# Substitutions in a minibinder against ribonuclease VapC

The target was the bacterial ribonuclease VapC.

Target sequence: MSDLALVDTDILSMFFRGHSPVVSRMEEYTTDHEKVYLSIITYYEILSGLRHIEATRQIEQFLEFCLFNEVLPITLESASIAATHYAYLRRLGTPLDDMDLLIAGIAIENDMTLVTHNMKHFSRIPGLKLQDWIE

Starting binder: RRRRRRRDDDEEREERREFFREAIEKVKKLVKKLIKKRRRGDASEDDVKMVKRLIRMLLILILYNGFEDLAEELYKFVAKVFEDDDDDRRRR

Predicted starting complex, target first:
């Protein structure tokens, strides 16, 4: 039984477009787990993009997906974890974007594997479990 | 430019349609296997829930991509199969 997955924006976007490897990996995950998880940040990024292009059908199905699955919030704990890694990475001279740090904080708080194609950026965060469903 | 872009979009959409048709056939087989397990008493409540979730996720994807006819096909199959299974269980 694999760990719980927090699915990042790039992977979830590929899932909705019917990207075959991602759909297959999501199907496998769903046989073992009742819920797919996404961060409130991924929710914002996908919904804002869909609203920008006025993709009404896609918005309806994305919101239905979120209703049957789970959107995780930023909390005091996830923000604190993100702030710790912000300071660490800044001292190393390899900063990450605030949104990526907050996504990582949510994954770490909830002991989840972050599923993303942006492996190079996230691999710099100690203690963050990562997978790329395209590979 | 417009003609070439439209042609590429049509090819991509046709490939995506075929992908979803294949996914529907996989799900149909999974549902039939689940029903056989239920008739033997070997299927857990969790098995049923997980198969229903897979179906729901596929319907969301198909409708997201605008293949309403494929969504209707899957919906009708699932509704018929589970309706028949409920009837069999009630007669026991």
């Amino acid at each position: 039984m694999s760990d719980l997955a927090l699915v990042d924006t790039d992977i979830l976007s590929m899932f909705f477009r019917g990207h075959s490897p991602v759909v297959s990996r999501m199907e496998e995950y769903t046989t073992d787990h009742e819920k797919v998880y996404l961060s409130i940040i991924t929710y914002y990024e996908i919904l804002s993009g869909l609203r920008h292009i006025e993709a009404t059908r896609q918005i309806e199905q994305f919101l239905e997906f979120c209703l049957f699955n789970e959107v995780l919030p930023i909390t005091l704990e996830s923000a604190s974890i993100a702030a710790t890694h912000y300071a660490y990475l800044r001292r190393l001279g390899t900063p990450l974007d605030d949104m990526d740090l907050l996504i990582a904080g949510i994954a770490i708080e909830n002991d989840m594997t972050l599923v993303t194609h942006n492996m190079k950026h996230f691999s710099r965060i100690p203690g963050l479990k990562l997978q790329d469903w395209i590979e | 430019r417009r003609r070439r872009r439209r042609r590429d979009d049509d090819e991509e959409r046709e490939e995506r349609r075929e992908f979803f048709r294949e996914a529907i056939e996989k799900v149909k087989k999974l549902v039939k296997k689940l029903i056989k397990k239920r008739r033997r008493g070997d299927a857990s409540e969790d098995d049923v829930k997980m198969v229903k979730r897979l179906i729901r996720m596929l319907l969301i994807l198909i409708l997201y991509n605008g293949f309403e006819d494929l969504a209707e096909e899957l919906y009708k199959f699932v509704a018929k199969v589970f309706e028949d299974d409920d009837d069999d269980r009630r007669r026991r």

All structures and changes in binding described here were computed, not measured.

## The binding face of helix 2

Arg53Lys + Leu54Met + Leu61Gln + Asn65Ser greatly reduced predicted binding. The mutant could not be placed reliably on the target. Binder Leu61 had lain against target Phe15, Phe16 and Val23, a nonpolar patch that probably suited glutamine poorly, although the other three substitutions also affected contacting residues.

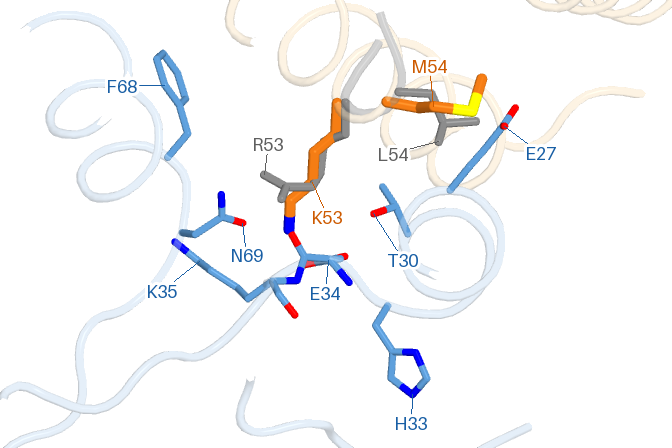
Arg53Lys and Leu54Met overlaid on the earlier pose near target Glu27, Thr30, Glu34 and Phe68, with old side chains gray, new ones orange and target residues blue. In every panel, a dashed line is a polar contact in that particular model; the description keeps to bonds found in a majority of the models.

Leu54Arg + Tyr64Gln also caused a large reduction in predicted binding, leaving no dependable pose. Binder Tyr64 had rested on target Phe16, Gln58 and Gln61, and Leu54 on target Glu27 and Thr30. Losing the broad aromatic surface was a plausible cause, but was not tested alone.

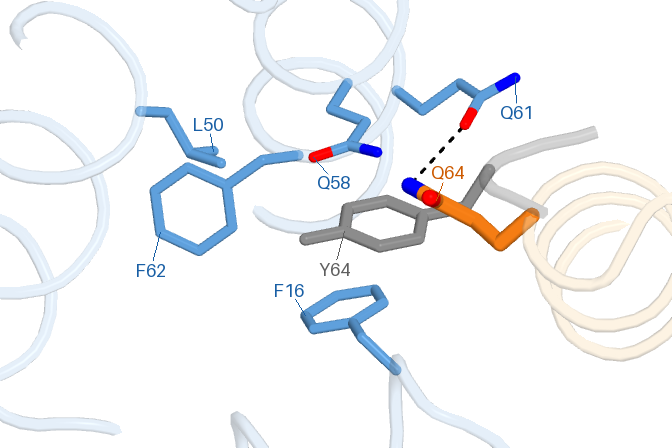
Tyr64Gln with target Phe16, Leu50, Gln58, Gln61 and Phe62.

With Leu54Met + Leu63Ile, predicted binding was essentially unchanged. Met54 made no persistent contact, while Ile63 kept target Gln61 and reached Arg57. The starting sequence remained the working design.

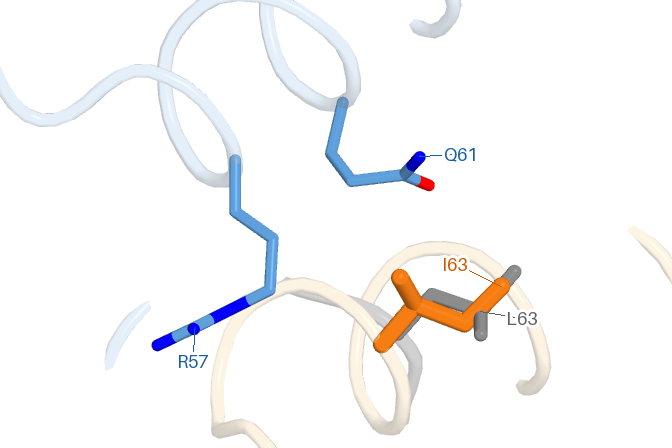
Leu63Ile with target Arg57 and Gln61.

Predicted binding was sharply reduced by Arg16Glu + Tyr64Lys. No reliable complex emerged. Binder Arg16 had only grazed target Arg17, so the likelier cause was exchanging the tyrosine ring for a charge beside target Phe16.

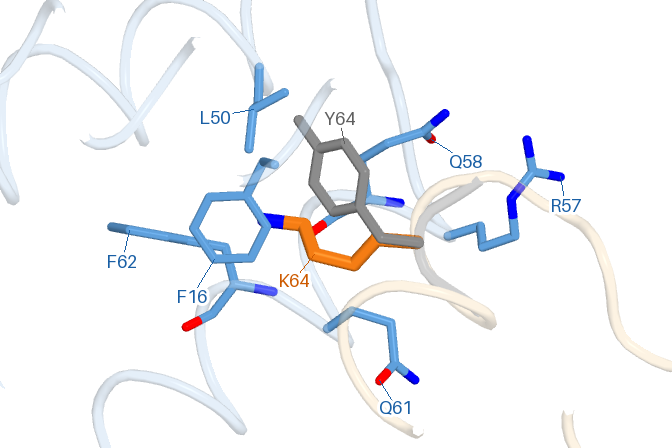
Tyr64Lys overlaid on the earlier pose, with target Phe16, Arg57, Gln58 and Gln61.

## Helix 1 and the neighbouring helix 2 contacts

Phe19Gln + Leu63Lys improved predicted binding and became the working design. In helix 1, Phe19 had covered target Ser20 and Val23, whereas Gln19 merely brushed Gly18 and Ser20. Lys63 stayed against target Gln61 and gained a backbone hydrogen bond with Arg57, and binder Arg16 settled against target Arg17. Polar side chains may have suited these probably exposed sites, but the contacts did not clearly explain the gain.

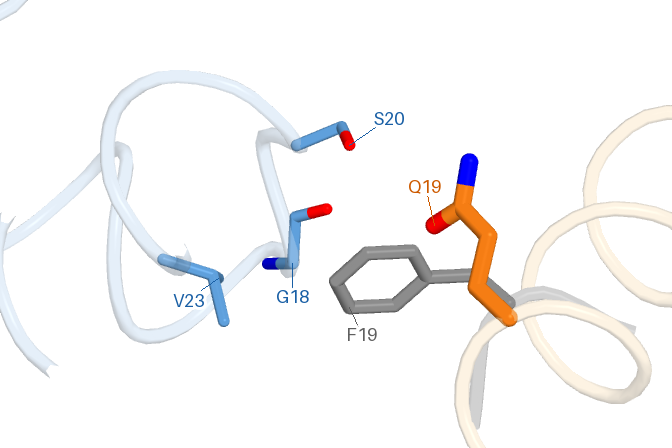
Phe19Gln with target Gly18, Ser20 and Val23.

Leu54Ala + Leu59His + Ile60Asn + Lys63Ala reduced predicted binding. Binder Ile60 had fitted against target Gln61, Glu64 and Phe65; Asn60 instead hydrogen-bonded to Gln61 and touched Phe68. Ala54 lost target Thr30 and Thr31, His59 made no lasting contact, and Ala63 kept the lysine's contacts. The new hydrogen bonds apparently did not repay the lost nonpolar packing.

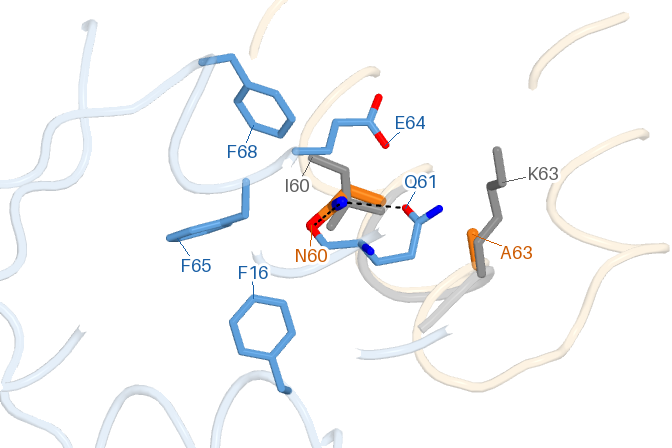
Ile60Asn and Lys63Ala with target Phe16, Gln61, Glu64, Phe65 and Phe68.

Predicted binding was also reduced for Lys49Ala + Met50Leu + Leu54Met + Leu61Met. Binder Met61 retained target Phe15 and Val23 but lost Phe16, which Ile60 now touched. Leu50 only skimmed target Thr30 and Thr31, and neither Ala49 nor Met54 held a contact. Since Met54 had been tolerated earlier, a poorer fit at position 61 or 50 seemed more likely responsible.

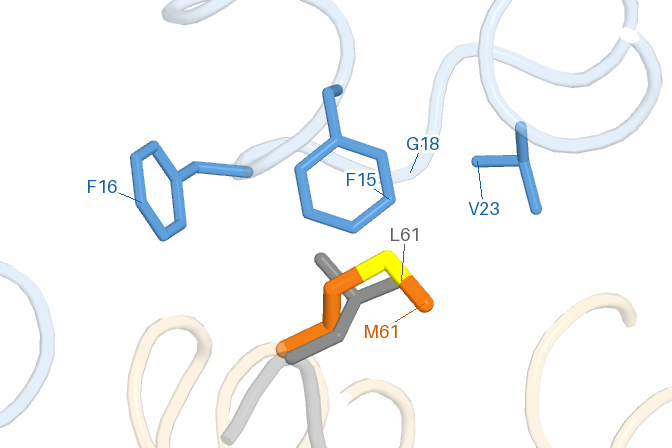
Leu61Met with target Phe15, Phe16, Gly18 and Val23.

Leu30Asp + Met50Ala + Tyr64Phe + Val81Ala left predicted binding about the same and was not retained. Binder Phe64 preserved the packing on target Phe16, Gln58 and Gln61 and added Leu50, suggesting that the ring mattered more than its hydroxyl. Ala50 scarcely reached target Thr31, and binder positions 30 and 81 lay outside the interface.

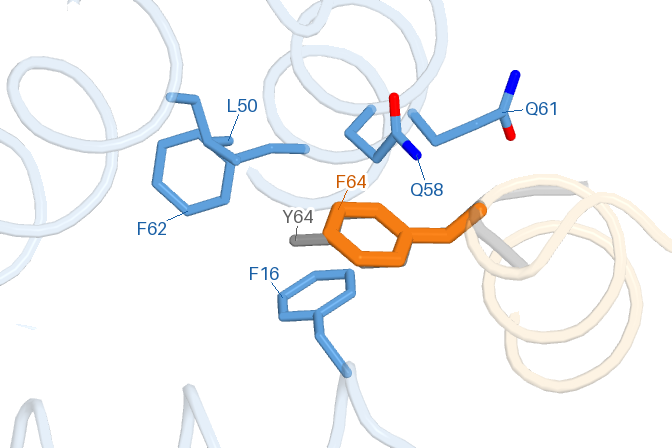
Tyr64Phe with target Phe16, Leu50, Gln58, Gln61 and Phe62.

A large reduction in predicted binding followed Gln19Arg + Arg56Leu + Leu61Glu + Tyr64Arg. The mutant had no credible pose. It put charges at both binder positions that had packed on target Phe16, and removed the Arg56 side chain that had paired with target Glu64. Any of these changes could have contributed.

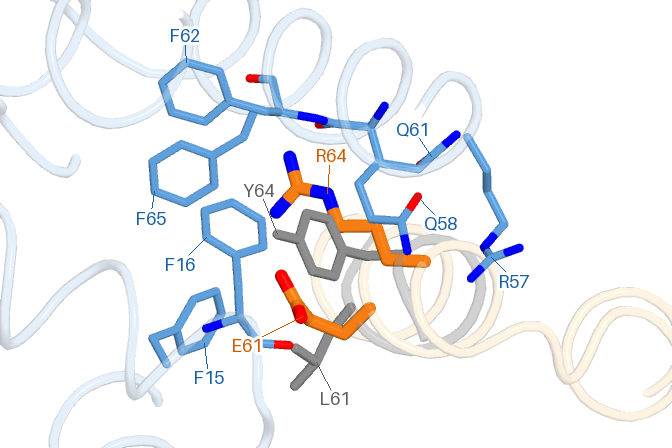
Tyr64Arg and Leu61Glu overlaid on the earlier pose, with target Phe15, Phe16, Arg57, Gln61 and Phe65.

## Polar contacts along the interface

Arg53Lys + Lys63Glu made no appreciable difference to predicted binding and was set aside. Binder Arg53 had hydrogen-bonded to the backbone of target Thr30 and His33; Lys53 bonded instead to the backbone of Glu34 and Phe68, and to Asn69. Either long, basic donor seemed to serve. Glu63 kept target Gln61 but lost the bond with Arg57, and the tolerated charge reversal suggested an undemanding site.

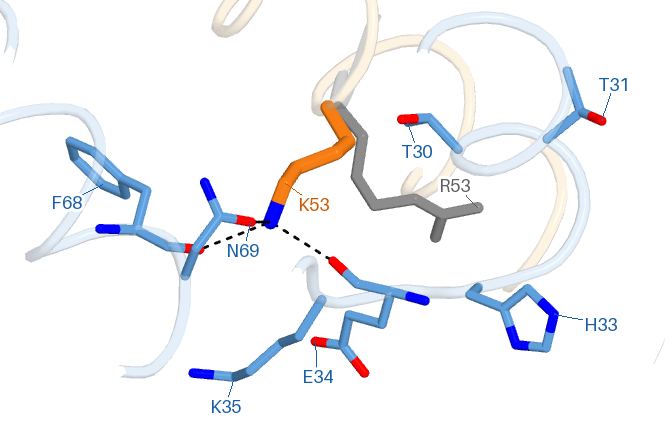
Arg53Lys with target Thr30, His33, Glu34, Phe68 and Asn69.

Arg16Leu + Ala23Leu + Leu54Val + Glu68Asp improved predicted binding, and all four substitutions entered the working design. In helix 3, where Glu68 had held no contact, Asp68 formed a salt bridge with target Arg57. Leu16 lay against target Gly18, removing a positive charge from beside Arg17. Leu23 and Val54 touched the target only lightly. Binder Gln19 also gained a hydrogen bond to target Ser20, and Lys26 met target Glu27. Better charge pairing may have helped, although no substitution was isolated.

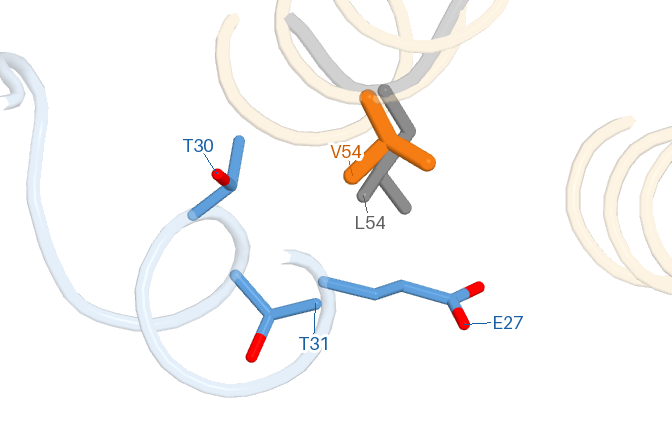
Leu54Val with target Glu27, Thr30 and Thr31.

## The surface around target Phe65

Predicted binding was unchanged by Lys49Asn + Met57Leu, so the working design stood. Binder Leu57 kept the methionine's contacts with target Met26 and Phe65 and traded Phe68 for Phe15, as might be expected of a similarly sized nonpolar residue. Position 49 stayed clear of the target. The salt bridge from binder Arg56 to target Glu64 disappeared without evident cost.

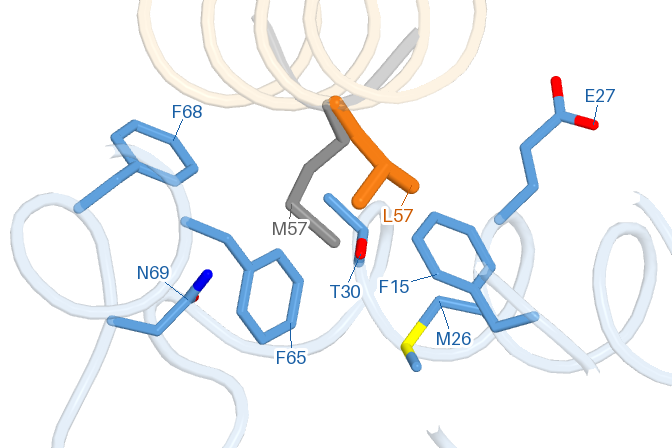
Met57Leu with target Phe15, Met26, Phe65 and Phe68.

Ile60Met + Tyr64Met reduced predicted binding. Binder Met60 kept target Gln61 and Phe65 but lost Glu64, while Met64 retained the tyrosine's partners and added target Phe62. Binder Arg53 and Arg56 also lost contacts. The substituted positions still touched much the same surface, so flexible methionines may simply have fitted less well than a branched chain and a rigid ring.

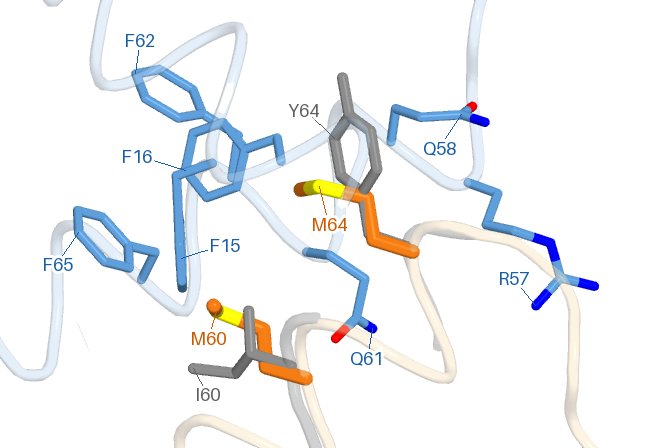
Tyr64Met and Ile60Met with target Phe15, Phe16, Gln58, Gln61, Phe62 and Phe65.

Met57Leu + Arg92Gln gave essentially unchanged predicted binding and was not kept. Binder Leu57 again sat on target Phe15, Met26 and Phe65, and the terminal residue 92 made no stable contact in either form.

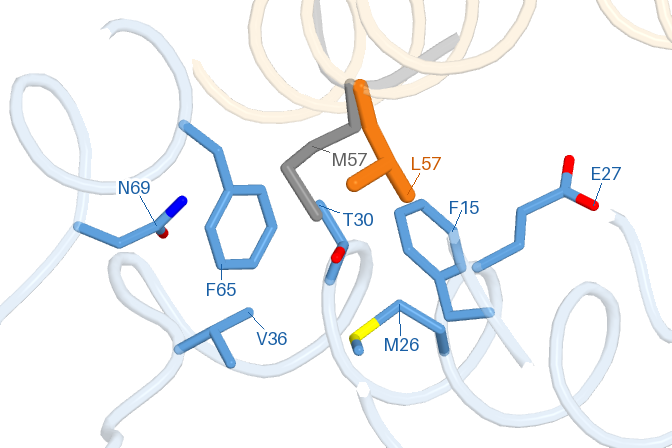
Met57Leu with target Phe15, Met26, Val36 and Phe65.

For Gln19His + Lys26Gln + Arg53Gln + Tyr64Met, predicted binding was reduced. Binder His19 lost the hydrogen bonds to target Gly18 and Ser20, and Gln26 lost the salt bridge to target Glu27. Gln53 bonded much as Lys53 had, but offered no positive charge near target Glu34, which binder Asp46 now approached. Met64 again replaced the ring while keeping its contacts. Weaker polar pairing and the missing ring could both have counted.

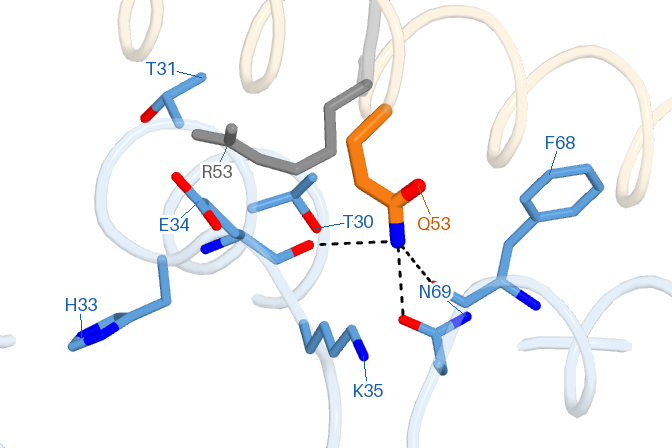
Arg53Gln with target Thr30, His33, Glu34, Phe68 and Asn69.

Val27His + Met57Leu left predicted binding unchanged and was not adopted. Binder His27 gained a hydrogen bond to target Glu27, but Lys26 lost its packing on that residue, perhaps offsetting it. Leu57 contacted target Phe15, Met26, Thr30 and Phe65.

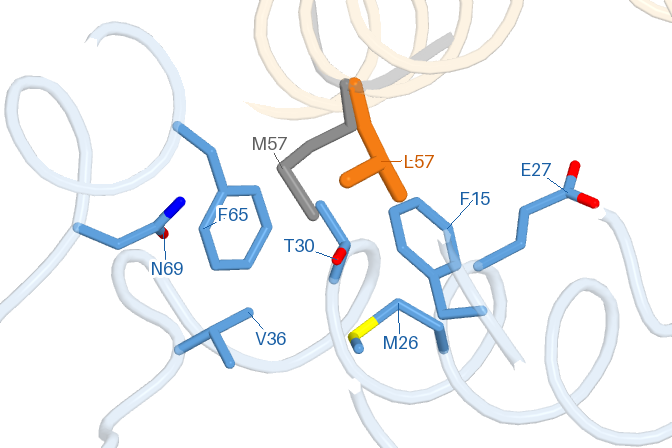
Met57Leu with target Phe15, Met26, Glu27, Thr30 and Phe65.

## The interface as a whole

The best design carried Arg16Leu + Phe19Gln + Ala23Leu + Leu54Val + Leu63Lys + Glu68Asp. Its predicted binding was greatly improved over the start, and its interface was modelled with confidence.

Final binder: RRRRRRRDDDEEREELREQFRELIEKVKKLVKKLIKKRRRGDASEDDVKMVKRVIRMLLILIKYNGFDDLAEELYKFVAKVFEDDDDDRRRR

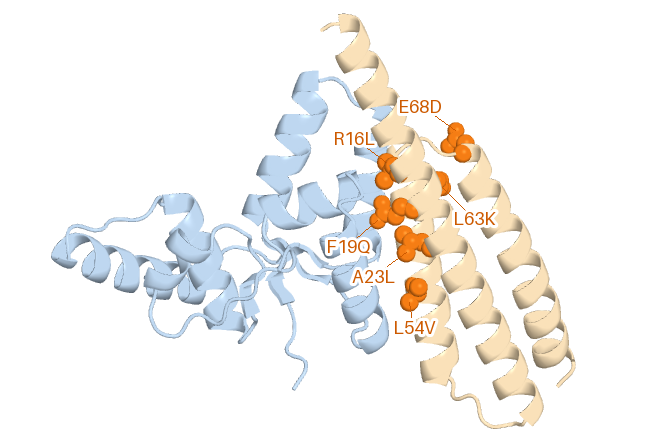
The final complex, with the target pale blue, the binder pale orange and side chains that differ from the start as orange spheres.

The predictions favored a nonpolar helix 2 face against target Phe15, Phe16, Val23, Met26 and Phe65. That meant methionine or leucine at binder position 57, isoleucine at 60, leucine at 61, and tyrosine or phenylalanine at 64. Around this core they favored arginine or lysine at 53, near target Glu34. The best design also paired Gln19 with target Ser20, Lys26 with target Glu27 and Asp68 with target Arg57, though their separate contributions were unresolved. Binder positions 54 and 63 accepted several side chains.

The predictions argued most strongly against polar or charged replacements at binder positions 61 and 64, since every mutant carrying one lost a reliable pose. Methionine at 60, 61 or 64 and asparagine at 60 accompanied smaller losses. Each was tested alongside other substitutions, but the pattern favored preserving the closely fitted hydrophobic core and adjusting the contacts around it.